# Fitting an antibody to a helical patch on DciA

How do you cover a greasy patch without stranding the charges around it? That is the problem posed by this DciA family protein from Ottowia thiooxydans, where a mostly helical site mixes leucines, methionines and prolines with lysines and other polar groups.

Target sequence: MQTYRRSTSVSLLQAVEGAPTLSHLSHLASQSAVRLALIRPLMPKLLQAAVQAGALEEGSWCLLVPNSAAAAKLRQMTPSLLEVLQARGHPVEKLRIKIITTTGQPGFRR

Starting antibody Fv: VH: EVQLVQSGAEVKKPGESLKISCKGSGYTFTDYTIHWVRQAPGQRLEWMGSIIVRTGKPAYNQKFKDRFVFSLDTSVSTAYLQISSLKAEDTAVYYCARETLFVMAYWGQGTTVTVSS VL: DIQMTQSPSSVSASVGDRVTITCSASQGEYADFNWYQQKPGKAPKLLIYHDTNLQSGVPSRFSGSGSGTDFTLTISSLQPEDFATYYCQYSDDSTRTFGGGTKLEIK

The predicted pose of the binder on its target:
């Protein structure tokens, strides 16, 4: 049997007993936004304008960027950003970077 | 503690070559970019360029794209600046610096190079 | 490329004084500005990065401000250890350019 559940998702049994509420999902979104607010001012101006907050799941935090050049810059900063987040009481175990482009539209280039 | 320790002072003649080392410790060497900065006697700081340690890709200030080569030996956490065909105007203190958040946050102690006939 | 004007080139001041140093770049809409302190025979030390952020371990009497192409480093109450040369630095994706420096001397 094939499962498409994410490794960080609740198990089938837990999903039946404790499915996330809208309040829980709103809290996770707020936690992601708080983390981005802490580190965005530390970035170079051009990267500040391009980065968006993504999902925060069990210590794995996603940041969204418009193209591969922005992703490369953000990857170079990742060790420093994780250190700052730890020092400010909002630790993240892993930073994931995803490039967001829409079908038929080119991504941001630098 | 993050430290960058550079090789000692050099006295050279025009036309010779030299290689300055910069050894990083107290951090994961491959996680950060290394910059090189020159300061001639009594002059301002000059950015020479950088090298991304993870990829080995250098980027040079146009002024320094000839005769200056950045390189690495990650097995000993060391960055190198090689200067060939030395000229009197290459007399300067040369610094390495580790990038944090795209700014030069940690600096080596500097390497004094004197080029004279 | 980028032209940097840092002023004054030198300033004489007393302990406790408020000191301002200015830096102007020929362009800088999408650039960041950093400030360094350098004492004789020593490597530069980062004070302020990306316009206004105070580097860890730097006293709060140091602050950066400005916008566009004009930026200012302020020392609100000068201490004996602050007598040094100060450099601003323009930074963008491809280049870094230092200002000419400001020597801060005891009066």
């Amino acid at each position: 049997m094939q499962t498409y559940r994410r490794s960080t998702s609740v198990s089938l049994l837990q999903a039946v007993e404790g499915a996330p509420t809208l309040s829980h999902l709103s809290h996770l979104a707020s936690q992601s936004a708080v983390r981005l607010a802490l580190i965005r001012p530390l970035m170079p101006k051009l990267l500040q304008a391009a980065v968006q907050a993504g999902a925060l799941e069990e210590g794995s935090w996603c940041l969204l960027v418009p193209n591969s050049a922005a992703a490369a810059k953000l990857r170079q900063m990742t060790p420093s950003l994780l250190e700052v987040l730890q020092a400010r009481g909002h630790p993240v175990e892993k930073l994931r970077i995803k490039i967001i482009t829409t079908t038929g539209q080119p991504g941001f280039r630098r | 503690e993050v430290q960058l320790v550079q090789s000692g002072a050099e006295v050279k003649k025009p036309g010779e070559s030299l290689k300055i080392s910069c050894k990083g410790s107290g951090y994961t060497f491959t996680d950060y970019t290394i910059h090189w900065v020159r300061q001639a006697p009594g002059q301002r700081l000059e950015w020479m360029g950088s090298i991304i340690v993870r990829t080995g890709k250098p980027a040079y200030n146009q002024k320094f794209k000839d005769r200056f080569v950045f390189s690495l030996d990650t097995s000993v956490s060391t960055a190198y600046l090689q200067i060939s065909s030395l000229k009197a105007e290459d007399t300067a203190v040369y610094y390495c610096a580790r990038e944090t958040l795209f700014v030069m946050a940690y600096w080596g102690q500097g390497t004094t190079v004197t080029v004279s006939s | 490329d980028i032209q940097m004007t840092q002023s004054p080139s030198s300033v004489s001041a007393s302990v406790g004084d408020r000191v301002t140093i200015t830096c102007s770049a020929s362009q800088g809409e999408y650039a960041d500005f950093n400030w360094y302190q350098q004492k004789p025979g020593k490597a530069p030390k980062l004070l302020i990065y990306h316009d206004t952020n105070l580097q860890s371990g730097v006293p709060s009497r140091f602050s950066g401000s400005g916008s566009g192409t004009d930026f200012t480093l302020t020392i609100s109450s000068l201490q004996p250890e602050d007598f040094a040369t100060y450099y601003c630095q323009y930074s963008d994706d491809s280049t870094r350019t230092f200002g000419g420096g400001t020597k801060l001397e005891i009066k």

Every structure here is computed, and every effect on binding is judged from those models rather than measured. Antibody residues are marked HC (heavy chain) or LC (light chain), unmarked residues are the target's, and numbering runs sequentially along each chain. Each mutant is built on and compared with the template, the best design so far, and its substitutions are kept only if it improves on it.

## 1. LC N53D

LC Asn53, in CDR-L2, hydrogen-bonds to the backbone of Pro41. How does N53D fare against the template?

It is predicted to fare far worse, with no reliable pose. Asparagine can donate a hydrogen bond to a backbone carbonyl, whereas aspartate would probably just repel it.

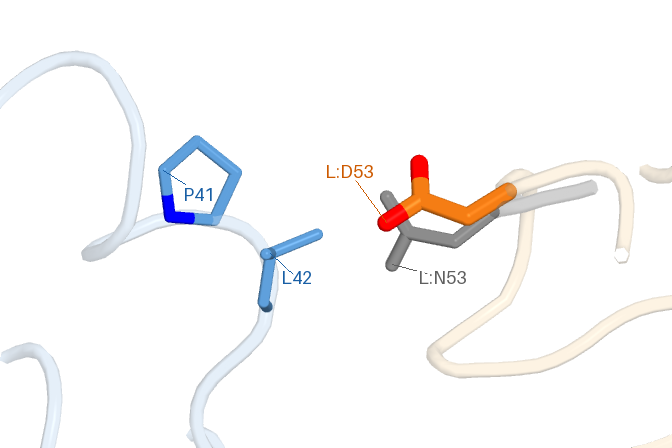
LC N53D near Pro41 and Leu42, overlaid on the template's pose, with the old side chain gray, the new one orange and target residues blue. Only one of the repeated predictions is pictured each time, with dashes for its possible hydrogen bonds; the description keeps to bonds found in a majority of the models.

## 2. HC T33Y and I52F

HC Thr33 in CDR-H1 and HC Ile52 in CDR-H2 both graze Gln76. What is the verdict on T33Y with I52F?

Strongly detrimental, by prediction. No convincing complex forms. Two aromatic rings may crowd this edge, though their effects cannot be separated.

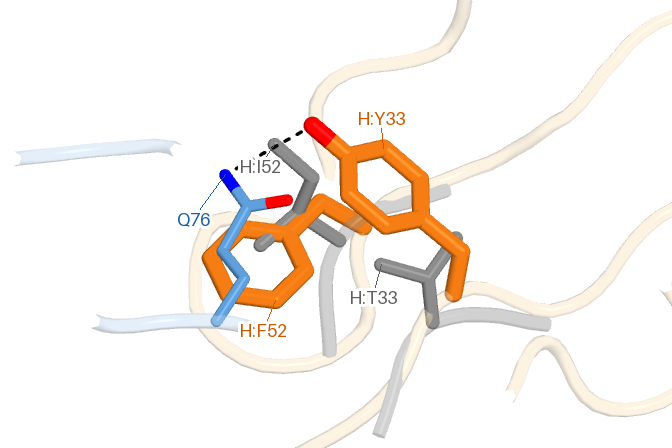
HC T33Y and I52F near Gln76.

## 3. HC Y32F and T33E

In CDR-H1, HC Tyr32 rests on Pro79, while HC Thr33 brushes Gln76. Should we expect Y32F with T33E to boost binding?

No, expect little change. The pose shifts, HC Phe32 meets Gln76, and HC Glu33 forms a salt bridge with Lys73. HC Asp31 leaves Pro79 and HC Leu101 leaves Ser80, so gains and losses seem to cancel.

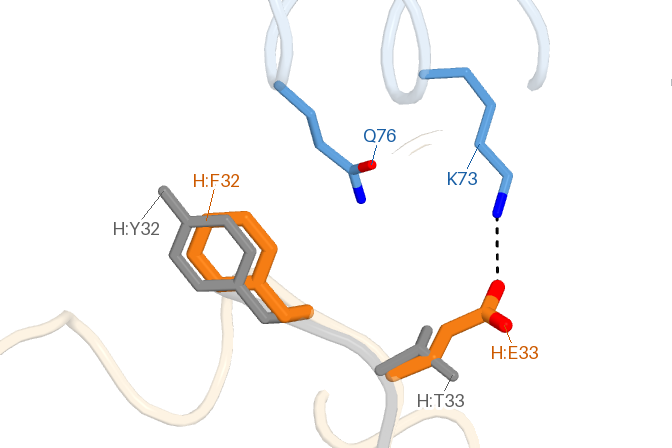
HC Y32F and T33E with Lys73 and Gln76, the template overlaid on the new pose.

## 4. LC G28Y and A31T

In CDR-L1, LC Gly28 has no stable contact, and LC Ala31 makes a backbone hydrogen bond with Lys45. Would G28Y with A31T be an upgrade?

No, a steep predicted downgrade, with no dependable pose. Replacing a flexible glycine or adding a branched side chain could distort the loop that holds Lys45.

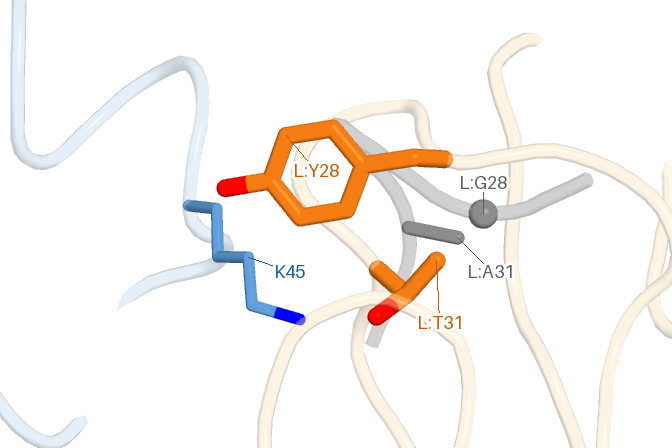
LC G28Y and A31T near Lys45, overlaid on the template's pose.

## 5. HC I52S and LC H50W

HC Ile52 skims Gln76. LC His50, in CDR-L2, hydrogen-bonds to the Leu42 backbone and lies against Met43 and Pro44. How does I52S with H50W compare?

Far worse in the model, which cannot settle on a pose. Tryptophan may be too large for the histidine's slot, but the serine could also contribute.

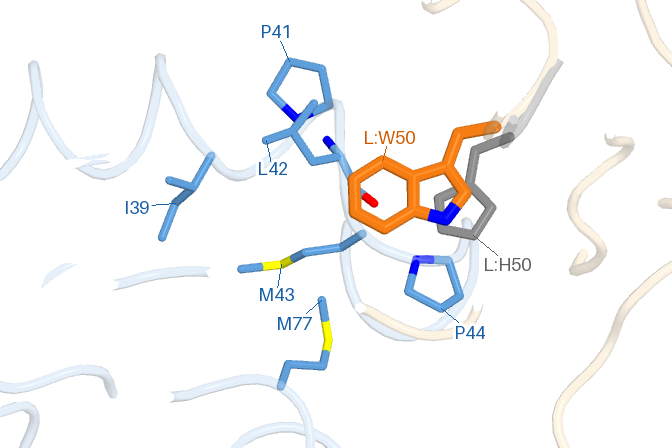
LC H50W near Leu42, Met43 and Pro44, overlaid on the template's pose.

## 6. HC F102L

HC Phe102, in CDR-H3, sits among Pro44, Lys73, Gln76 and Met77. What is the verdict on F102L?

Beneficial, the prediction says, and this mutant becomes the template. Leucine touches the same residues, so the contacts alone do not explain the gain. A smaller, more flexible hydrophobe may settle in more easily.

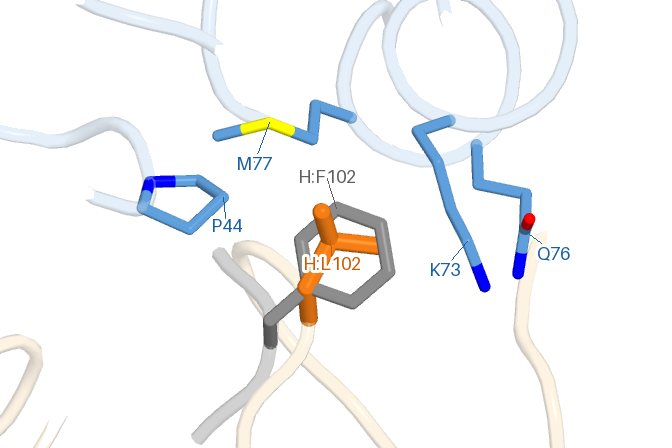
HC F102L among Pro44, Lys73, Gln76 and Met77.

## 7. LC D32Q and D51W

LC Asp32, in CDR-L1, lies against Pro44 and Lys45 and hydrogen-bonds to the lysine's backbone. LC Asp51, in CDR-L2, forms a salt bridge with that same lysine. Should D32Q with D51W boost binding?

No, expect a sharp decline. The model finds no trustworthy pose, plausibly because Lys45 loses two acidic partners at once.

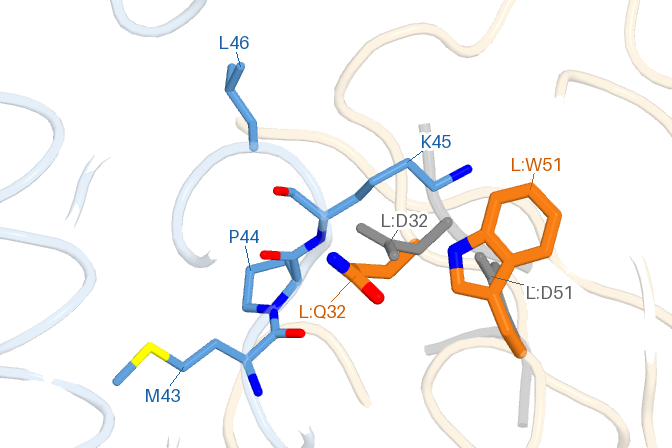
LC D32Q and D51W near Pro44 and Lys45, overlaid on the template's pose.

## 8. LC R96K

LC Arg96, in CDR-L3, makes no lasting contact with the target. Suppose we swap in R96K: is that an upgrade?

More of a wash, by prediction, so the template stays. Lysine keeps the positive charge and likewise stays clear of the target.

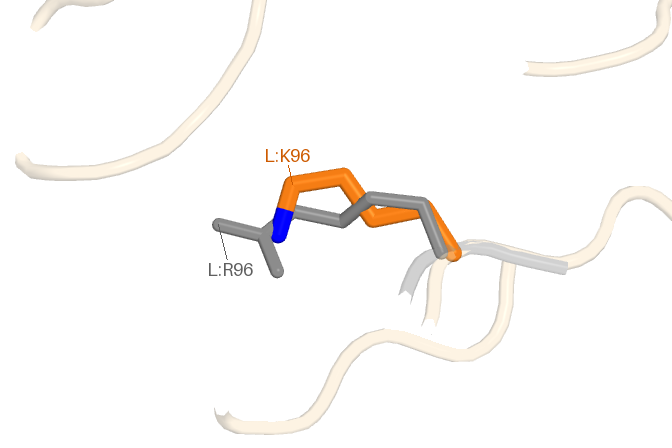
LC R96K, with no target residue close enough to draw.

## 9. LC E29I and N53D

LC Glu29, in CDR-L1, grazes Lys45. LC Asn53 bonds to the Pro41 backbone and touches Leu42. How does E29I with N53D fare?

Far worse in the prediction, with no credible pose. N53D did this alone in mutant 1, so we learn little about E29I.

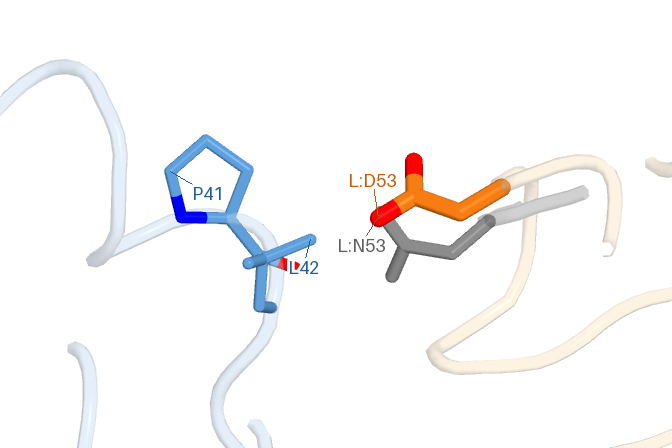
LC N53D near Pro41 and Leu42, overlaid on the template's pose.

## 10. HC T100L and LC D93Y

HC Thr100, in CDR-H3, brushes Ser80. LC Asp93, in CDR-L3, began paired with Lys73 and in this template touches Phe108. What is the verdict on T100L with D93Y?

Heavily detrimental, as modelled. The pose shifts, with HC Leu100 against Ser80 and LC Tyr93 against Pro44. The extra bulk may push the antibody out of register, and either substitution could be responsible.

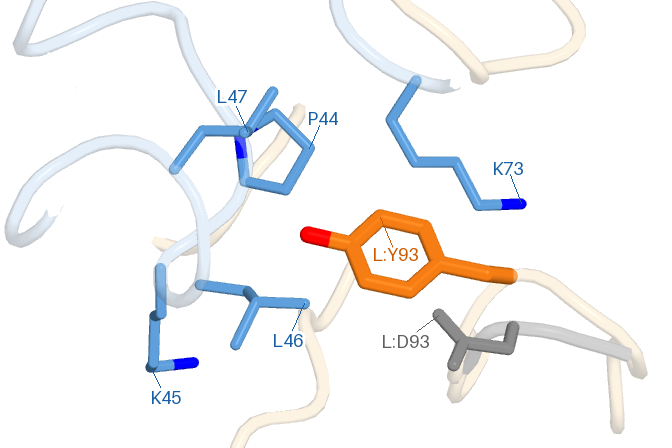
LC D93Y near Pro44, Lys45 and Lys73, the template overlaid on the new pose.

## 11. LC Y30D and D32A

In CDR-L1, LC Tyr30 leans on Leu46 and Pro106, while LC Asp32 holds the Lys45 backbone. Should we expect a boost from Y30D with D32A?

No, expect a large drop, with no reliable complex. Alanine cannot make the side-chain hydrogen bond and aspartate covers less than tyrosine, but this pair cannot tell us which matters.

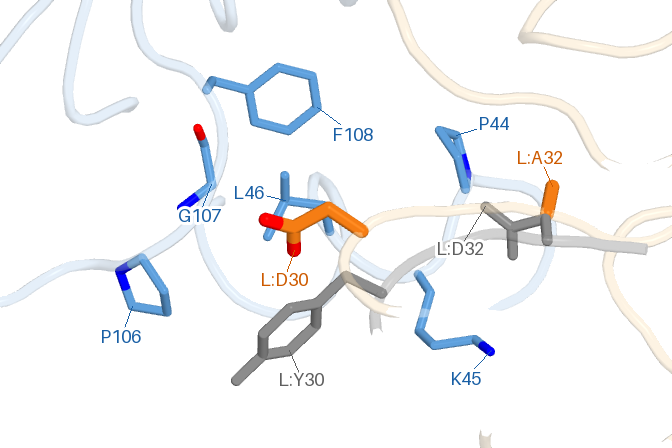
LC Y30D and D32A near Lys45, Leu46 and Pro106, overlaid on the template's pose.

## 12. HC L102I and LC Y49M

HC Leu102 touches Pro44, Lys73, Gln76 and Met77, and the framework residue LC Tyr49 covers Leu42. Would L102I with Y49M be an upgrade?

No, a predicted downgrade. LC Met49 still reaches Leu42, but HC Ile102 loses Lys73 and Gln76. Branching nearer the backbone may fill this space less well, although the methionine could share the blame.

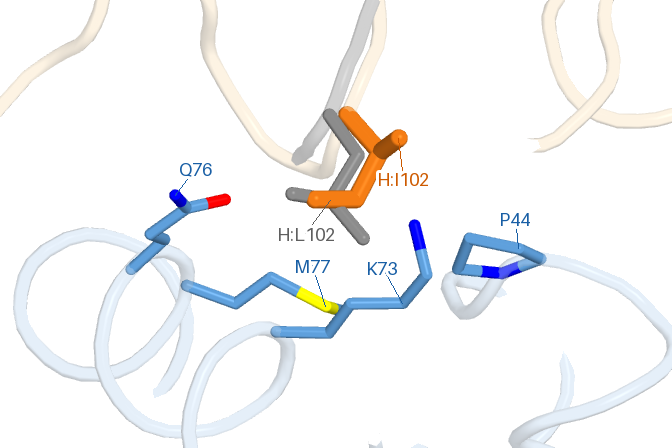
HC L102I among Pro44, Lys73, Gln76 and Met77.

## 13. LC D32A

LC Asp32 nestles against Pro44 and Lys45, bonding to the lysine's backbone. How does D32A fare by itself?

It is predicted to fare far worse, with no settled pose. This substitution is enough to account for mutant 11, and it suggests that the carboxylate anchors CDR-L1 to the target.

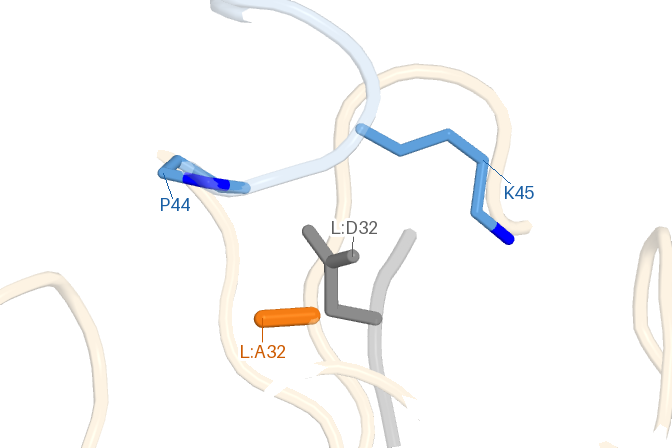
LC D32A near Pro44 and Lys45, overlaid on the template's pose.

## 14. HC K57E and LC Y30D

HC Lys57, in CDR-H2, has no regular contact, while LC Tyr30 touches Leu46 and Pro106. What is the verdict on K57E with Y30D?

Beneficial in the model, and both enter the template. HC Glu57 stays off the target, and LC Asp30 keeps only Leu46, so no new contact explains the gain. Both make the antibody more negative, which may suit a site bearing Lys45 and Lys73.

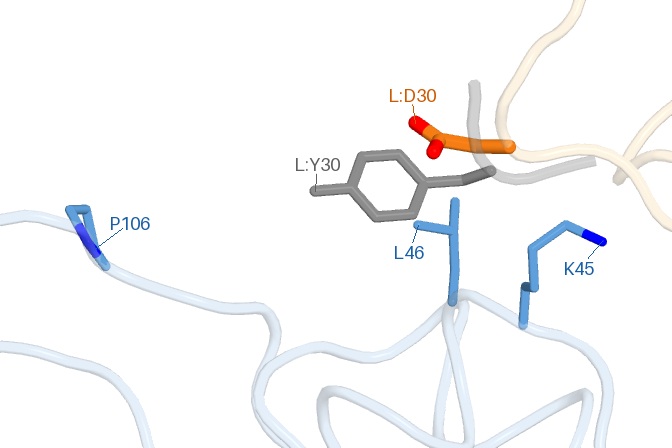
LC Y30D near Lys45, Leu46 and Pro106.

## 15. HC L102Y and LC H50V

HC Leu102 fills the space between Pro44 and Met77, and LC His50 bonds to the Leu42 backbone beside Met43 and Pro44. Should L102Y with H50V boost binding?

No, expect a decline. HC Tyr102 keeps the leucine's contacts and adds hydrogen bonds to Gln76 and the Lys73 backbone, while LC Val50 retains only Met43. The lost histidine bond may outweigh the new ones, or a ring may again suit HC position 102 less well.

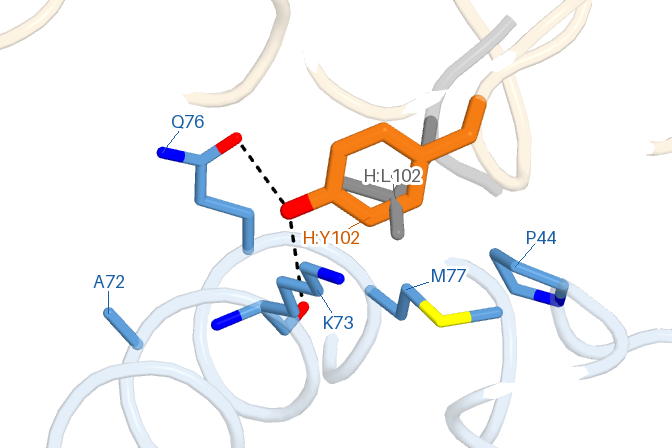
HC L102Y among Pro44, Lys73, Gln76 and Met77.

## 16. HC T100N and LC R96K

HC Thr100 only just reaches Ser80, and LC Arg96 has no steady partner. Suppose we swap in T100N with R96K: is that an upgrade?

Yes, a predicted upgrade, and both are carried forward. HC Asn100 hydrogen-bonds to Ser80, while LC Lys96 remains out of contact. Since R96K alone was neutral on an earlier template, the asparagine is the likelier cause.

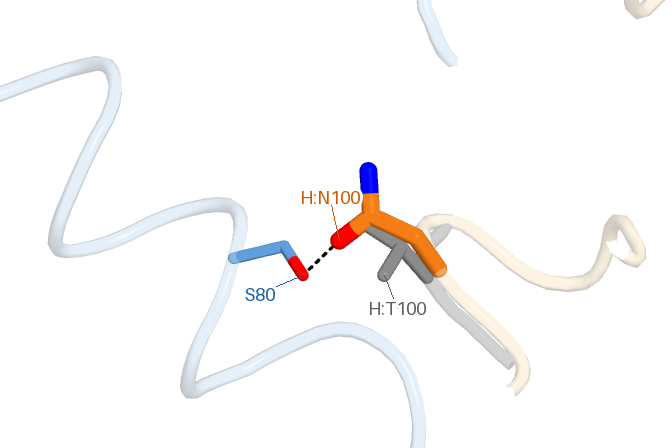
HC T100N beside Ser80.

## 17. HC L101V and LC D32R

HC Leu101, in CDR-H3, lies across Met77, Ser80 and Leu81, and LC Asp32 grips the Lys45 backbone. How does L101V with D32R compare?

Far worse by prediction, with no convincing pose. Arginine removes the carboxylate and puts positive charge beside a lysine. Valine may also fall short of the hydrophobic patch, but its effect is not isolated.

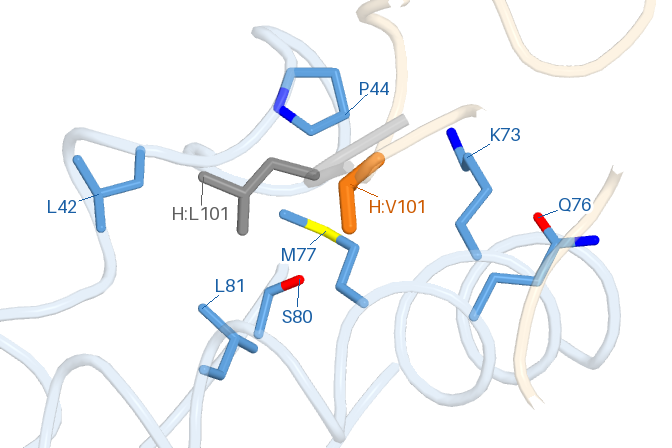
HC L101V near Met77, Ser80 and Leu81, overlaid on the template's pose.

## 18. LC H50L

LC His50 pairs its bond to the Leu42 backbone with contacts to Met43 and Pro44. What is the verdict on H50L?

Strongly detrimental, as computed. LC Leu50 touches Leu42 and Met43 but loses the hydrogen bond and Pro44, and a new salt bridge from LC Asp32 to Lys45 does not compensate. Together with the tryptophan and valine mutants, this suggests the position needs a compact polar ring.

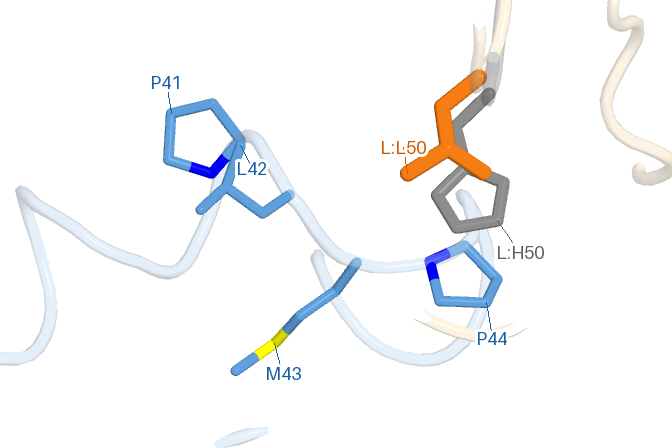
LC H50L near Pro41, Leu42, Met43 and Pro44.

## What this target wants

The best design is mutant 16, which carries HC K57E, T100N and F102L with LC Y30D and R96K. Its interface is modelled with confidence, and it is predicted to bind far better than the starting antibody.

Final sequence: VH: EVQLVQSGAEVKKPGESLKISCKGSGYTFTDYTIHWVRQAPGQRLEWMGSIIVRTGEPAYNQKFKDRFVFSLDTSVSTAYLQISSLKAEDTAVYYCARENLLVMAYWGQGTTVTVSS VL: DIQMTQSPSSVSASVGDRVTITCSASQGEDADFNWYQQKPGKAPKLLIYHDTNLQSGVPSRFSGSGSGTDFTLTISSLQPEDFATYYCQYSDDSTKTFGGGTKLEIK

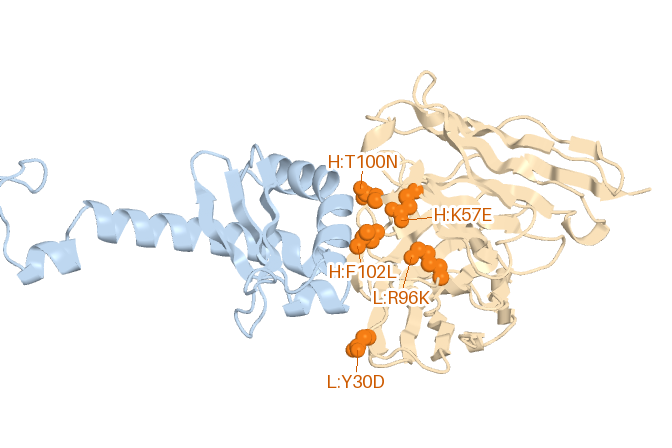
The final complex, with the target pale blue, the antibody pale orange and the substituted side chains as orange spheres.

The predictions favor precise polar partners for the target backbone from Pro41 to Lys45: LC Asn53 for Pro41, LC His50 for Leu42 and LC Asp32 for Lys45. Even a single substitution at any of these is very costly in the models. Around them, LC Tyr49 covers Leu42, and LC Asp51 and LC Asp93 pair with Lys45 and Lys73, though none of these was changed alone.

For CDR-H3, the models favor moderate hydrophobic bulk with a polar edge. HC Leu101 covers Met77 and Leu81, leucine is preferred to phenylalanine at HC position 102, and HC Asn100 offers Ser80 a hydrogen bond. Added negative charge also appears welcome, on the evidence of one paired substitution.

The predictions argue against removing acids near Lys45, placing one against the Pro41 backbone, or trading a backbone hydrogen bond for hydrophobic contact. Every mutant that puts an aromatic ring in place of a smaller residue also loses ground, although each carries a second substitution.